Mutating a nanobody against a Massilia cupredoxin

The target was a cupredoxin family copper-binding protein from Massilia: MAALGPAVQAAPAVHTVLIDGMRFIPQTVEVKAGDTVVWRNKDPFPHTATATQSGSGGPSSPAIAPGASWRFKAAKPGSYPYLCTLHSTMTATLVVK

The starting binder was a nanobody, numbered here sequentially along its chain: DVQLVESGGGLVQPGGSLRLSCAASGFTVSLYAMGWFRQAPGKEREFIGAISGGSGKTYYADSEQGRFTISRDNSKNTLYLQMNSLRPEDTAVYYCAKDRRPYSERSGRRGGLYWGQGTLVTVSS

This is the structural model for those sequences.
Amino acid sequence: MAALGPAVQAAPAVHTVLIDGMRFIPQTVEVKAGDTVVWRNKDPFPHTATATQSGSGGPSSPAIAPGASWRFKAAKPGSYPYLCTLHSTMTATLVVK
Amino acid sequence: DVQLVESGGGLVQPGGSLRLSCAASGFTVSLYAMGWFRQAPGKEREFIGAISGGSGKTYYADSEQGRFTISRDNSKNTLYLQMNSLRPEDTAVYYCAKDRRPYSERSGRRGGLYWGQGTLVTVSS
Repeated sequence: MAALGPAVQAAPAVHTVLIDGMRFIPQTVEVKAGDTVVWRNKDPFPHTATATQSGSGGPSSPAIAPGASWRFKAAKPGSYPYLCTLHSTMTATLVVK
Repeated sequence: DVQLVESGGGLVQPGGSLRLSCAASGFTVSLYAMGWFRQAPGKEREFIGAISGGSGKTYYADSEQGRFTISRDNSKNTLYLQMNSLRPEDTAVYYCAKDRRPYSERSGRRGGLYWGQGTLVTVSS
């Protein structure tokens, strides 16, 4: 039931990146500043989501265990290439508008 | 064929230390991401830590809090787990695991693990 009071501000969106088959799906995810990105690991092995430029404002996850998820608030607009540090050819990009 | 043989398990008192070994054959350990897992009675298999292929960067489950160290000796084709400050809740069968794919694989092939047979660690007074 919607309230009849003042207009409700839109909540930031939540975006899911699936980790499956040693891939980030989608390989490029576009979000708006303030949105949350969730990496969900479907592989039987841990992975990371680690920005290639440290300190850039991109993701820097711990090991994301099999079956686990990791959440990241995308605060700063930019384009952030990232990879799994356990599998260096497993690459992706986070675009924050 | 790929084989992983864990050893070094045994009975140890709380506060003690053990070093587990995982002797690998049929592949070169430095080409694969590898990991340590454990399974306590009545529980699901639990991730402990991993080591990357190539650089050998290590990652640990948050629950270990710096008590465990993974290392790799490429000349002996062997992975190690040093466990310190052991507690009764560390009692489990410890497994070495190898990612099916080399760390540099580009094919997008689905992941999977090869497992060793395990080595039992019992922490008890």

Every structure and every verdict on binding below came from computation, not from experiment.

The first mutant was G35→H, in the binder's CDR1, where glycine had only grazed the target's F45. The replacement was expected to lower affinity sharply, so the starting design remained the baseline. No reliable pose emerged, possibly because the site had little room for a ring.

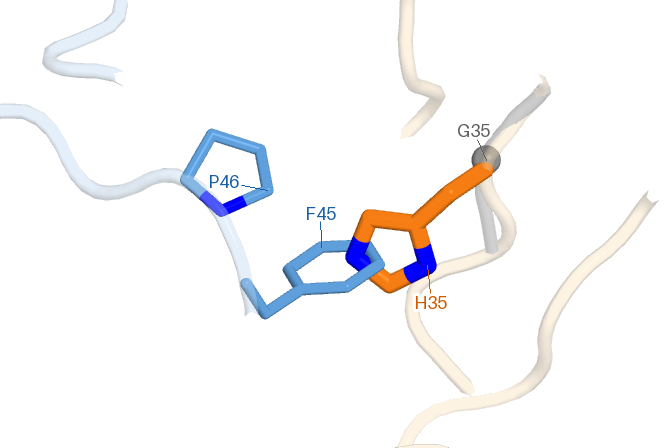
G35→H laid onto the earlier pose near target F45 and P46, with the old side chain gray, the new one orange and target residues blue. Only one of the repeated predictions is pictured each time, with dashes for its possible hydrogen bonds; the text counts only contacts that most of the models share.

A33→H changed a CDR1 alanine that rested against the target's F45 and H87. Had it been adopted, the predicted hold on the target would have been far weaker. The mutant could not be placed with confidence, and histidine may have crowded a space that suited a methyl group.

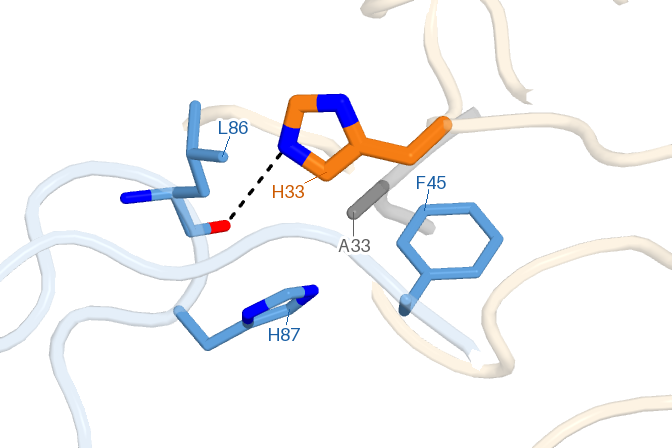
A33→H beside target F45, L86 and H87.

A33→T + G111→A altered the same alanine along with a CDR3 glycine that brushed the target's G21. Compared with the baseline, the pair produced looser predicted binding. The pose was uncertain. Threonine's branch may have fitted poorly, but the two effects were not separated.

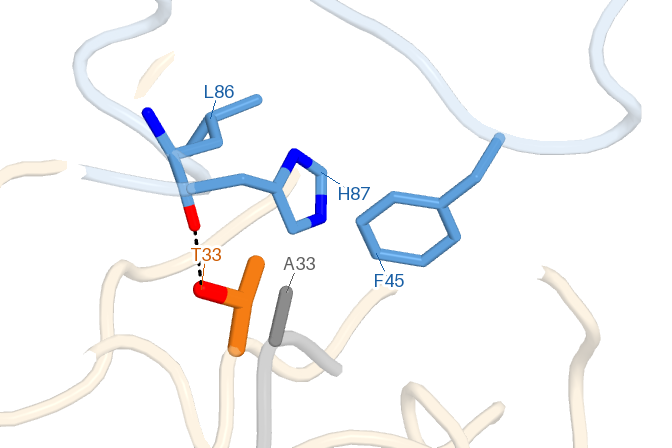
A33→T beside target F45, L86 and H87.

G35→P returned to the glycine next to the target's F45. It was expected to reduce affinity greatly, and gave no dependable pose. Proline restricts the backbone and lacks an amide hydrogen, either of which could have disturbed the nanobody's strand here.

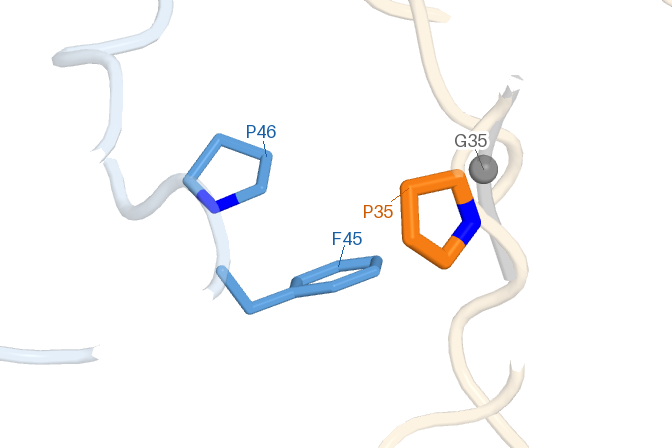
G35→P laid onto the earlier pose near target F45 and P46.

D99→Y + R109→G replaced two CDR3 residues: the aspartate hydrogen-bonded to the target's H87, and the arginine skimmed its G21. With this pair, the target was predicted to be held much more weakly. No clear binding arrangement emerged. Losing the hydrogen bond was a plausible cause, though neither replacement was tested alone.

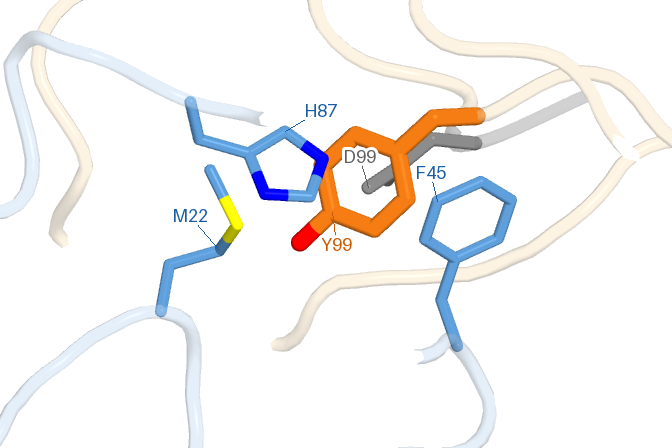
D99→Y beside target M22, F45 and H87.

G35→V + G112→T added branched side chains where glycines lightly touched the target's F45 and P44, respectively. Modelled binding was looser than the baseline's, and the pose was unreliable. Every mutant at binder position 35 had now lost ground, suggesting a need for glycine, although the threonine could also have contributed here.

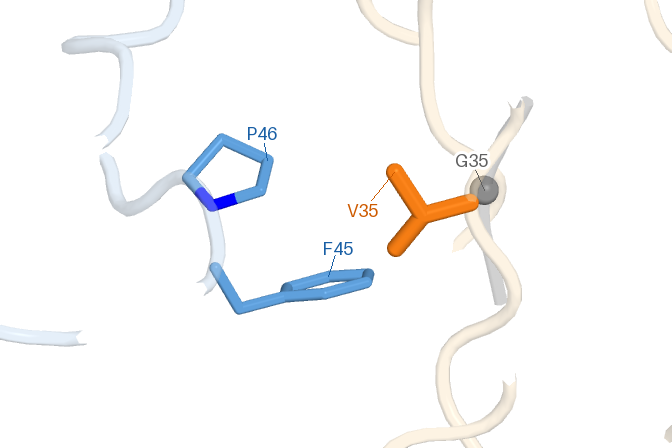
G35→V laid onto the earlier pose near target F45 and P46.

Y59→R replaced a CDR2 tyrosine that lay against the target's T48, A63 and L86 and hydrogen-bonded to its T85. It was expected to lower affinity, and its new contacts could not be trusted. A flexible, charged chain was probably a poor substitute for an aromatic ring on this uncharged patch.

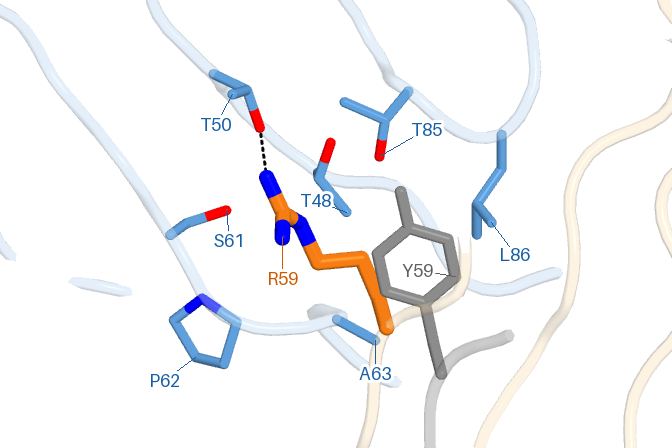
Y59→R among target T48, T50, S61, P62, A63, T85 and L86.

G53→P changed a CDR2 glycine at the edge of the target's L86. With proline, the target was predicted to be held more tightly, and this mutant became the baseline. Proline still only grazed L86, while the binder's A33, S52 and R101 lost their packing against the target's H87, L86 and M22, respectively. The contacts did not explain the gain, but proline may have stiffened the loop in a useful shape.

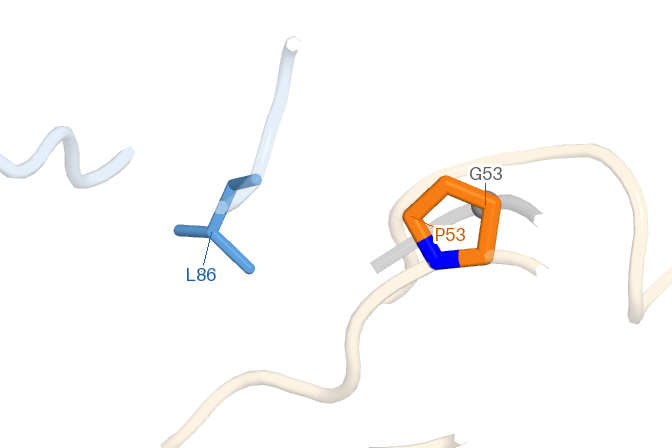
G53→P beside target L86.

M34→W enlarged a CDR1 residue in marginal contact with the target's F45. Against the new baseline, it produced far looser predicted binding, with no convincing pose. This position usually points into a nanobody's core, where tryptophan may have been too bulky.

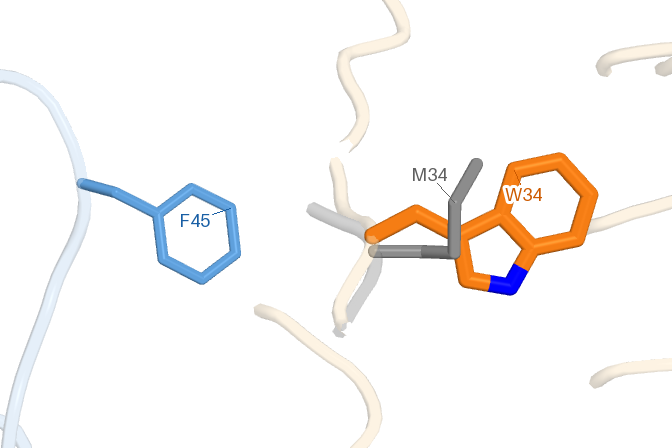
M34→W laid onto the earlier pose near target F45.

R100→D reversed the charge of a CDR3 residue that just reached the target's M22. It was expected to raise affinity, and joined P53 in the baseline. The aspartate made no lasting target contact. Elsewhere, the binder's S52 regained its packing against target L86, and its R110 lost a salt bridge to target D20. The benefit was probably indirect, perhaps through the shape or charge of this arginine-rich loop.

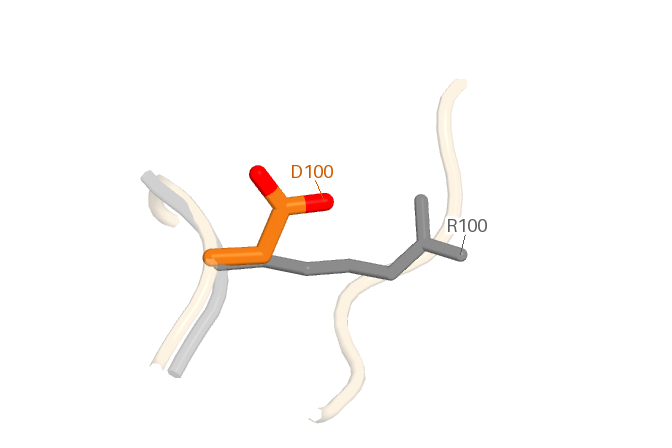
R100→D, with no target residue close enough to draw.

R109→K changed a CDR3 arginine that by then had no stable contact with the target. Had it been adopted, the predicted hold would have been about equally tight, so the baseline stood. Lysine found no steady partner either, consistent with a mild swap that preserved the charge.

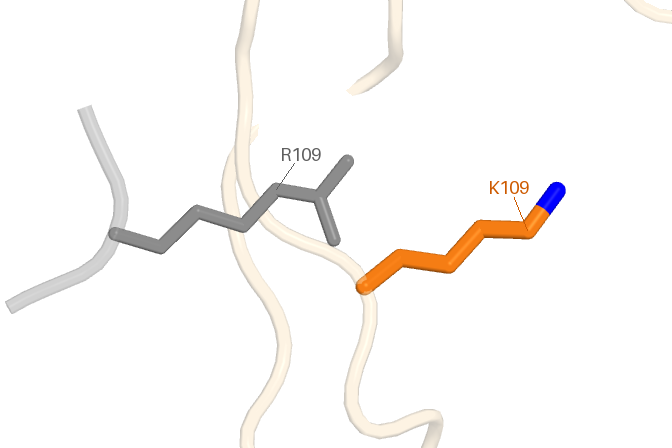
R109→K, with the old binder laid onto the new pose and no target residue close enough to draw.

S52→L + Y59→S replaced a CDR2 serine that leaned on the target's L86 and the tyrosine that spanned its T48, A63, T85 and L86. The pair produced much looser computed binding than the baseline, and no trustworthy pose. Removing the tyrosine ring likely hurt, as the earlier arginine mutant suggested, but leucine may have added crowding.

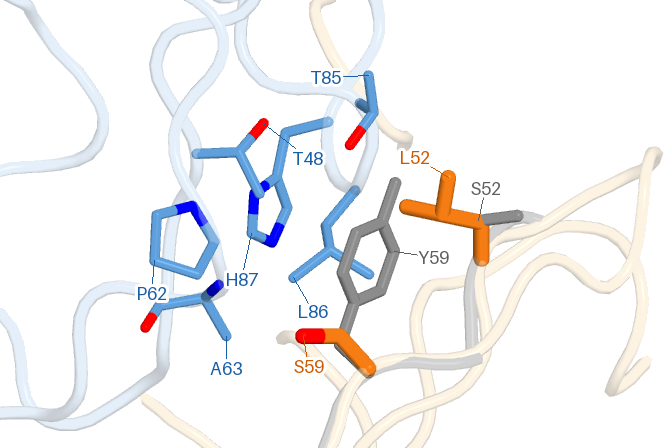
S52→L + Y59→S laid onto the earlier pose near target T48, P62, A63, T85, L86 and H87.

P53→A revisited the proline that brushed the target's L86. It was expected to lower affinity, so proline stayed. Alanine touched L86 just as lightly, while the binder's Y59 gained packing against target T85 and its F37 lost packing against target F45. Proline had now outperformed both glycine and alanine, supporting the idea that backbone restraint mattered.

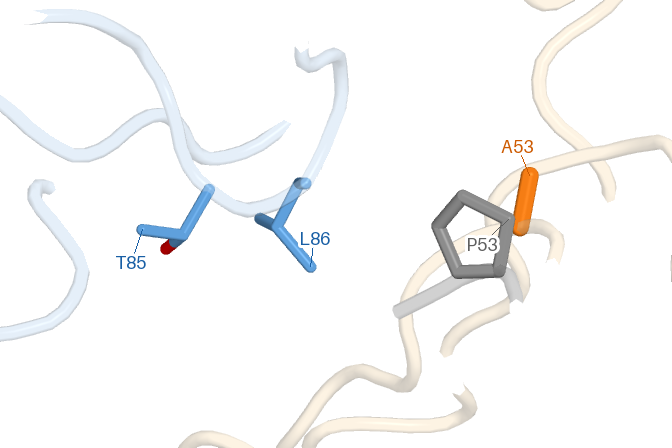
P53→A beside target T85 and L86.

A50→V + G111→A changed a CDR2 alanine nestled against the target's F45 and L86, and a glycine by then without steady target contact. The target was predicted to be held more tightly, and both replacements entered the baseline. Valine kept alanine's partners and also reached target P46. The binder's A111 made no persistent contact, and its S52 lost packing against L86. Fuller coverage of the hydrophobic patch was a likely reason, though no mutant isolated valine's share.

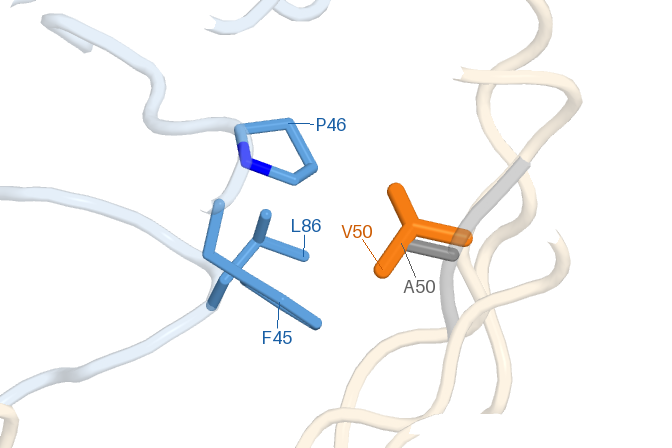
A50→V beside target F45, P46 and L86.

D99→E lengthened the CDR3 aspartate that sat against the target's F45 and hydrogen-bonded to its H87. Compared with the baseline, it produced far looser predicted binding. Glutamate touched both residues but lost the hydrogen bond, while the binder's F37 gained contact with target P66. Since the charge was unchanged, the precise reach of the carboxylate seemed to matter.

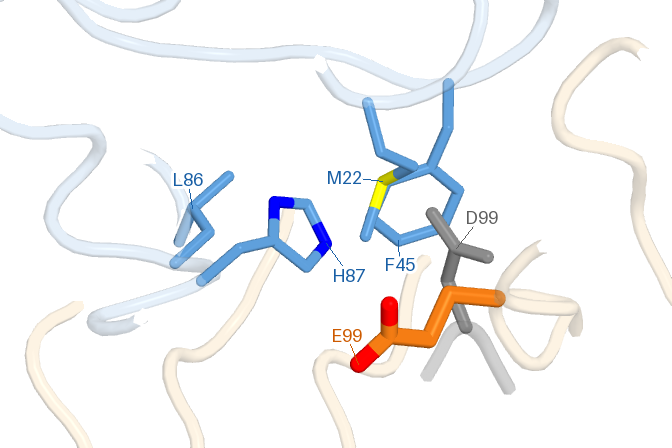
D99→E among target M22, F45, L86 and H87.

R101→Q removed the charge from a CDR3 residue that grazed the target's M22. It was expected to lower affinity and was not kept. Glutamine made the same faint contact, which left the loss unexplained.

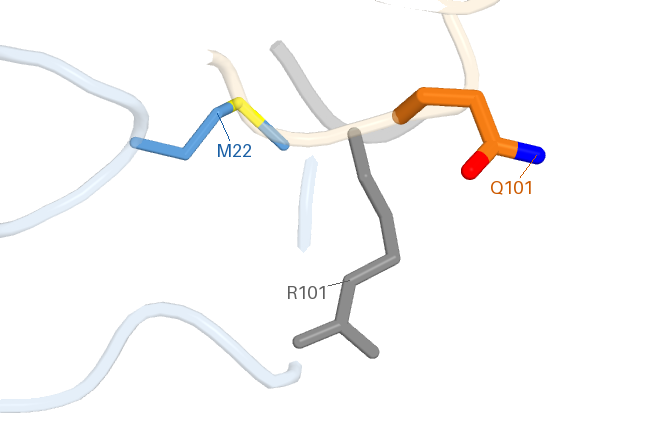
R101→Q beside target M22.

The best design carried A50→V + G53→P + R100→D + G111→A, had a confidently modelled interface, and was predicted to bind far better than the start: DVQLVESGGGLVQPGGSLRLSCAASGFTVSLYAMGWFRQAPGKEREFIGVISPGSGKTYYADSEQGRFTISRDNSKNTLYLQMNSLRPEDTAVYYCAKDDRPYSERSGRRAGLYWGQGTLVTVSS

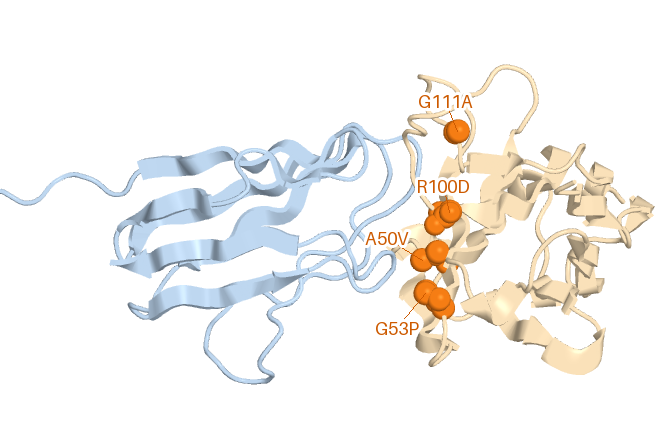
The final complex, with the target pale blue, the binder pale orange and side chains that differ from the start as orange spheres.

Overall, the predictions favored a binder that covered the target's loops around F45, P46 and L86 with closely fitting nonpolar side chains. In the best design, the binder's small A33 and its V50 met both F45 and L86, with its P53 also settling against L86. Binder F37 and L113 added contact with target F45, L113 also reached P44, and the framework's F47 covered target P46, A63, A65 and P66. Hydrogen bonds came from the binder's Y59 to target T85 and from its D99 to target H87, and the predictions favored keeping both the aromatic ring and the short acidic side chain.

They also favored proline at binder position 53 and aspartate at 100, apparently for indirect reasons, and arginine over glutamine at 101. They argued against larger side chains at 33 and 34 and against replacing G35. Light contact with the target did not mean that a position had room to spare.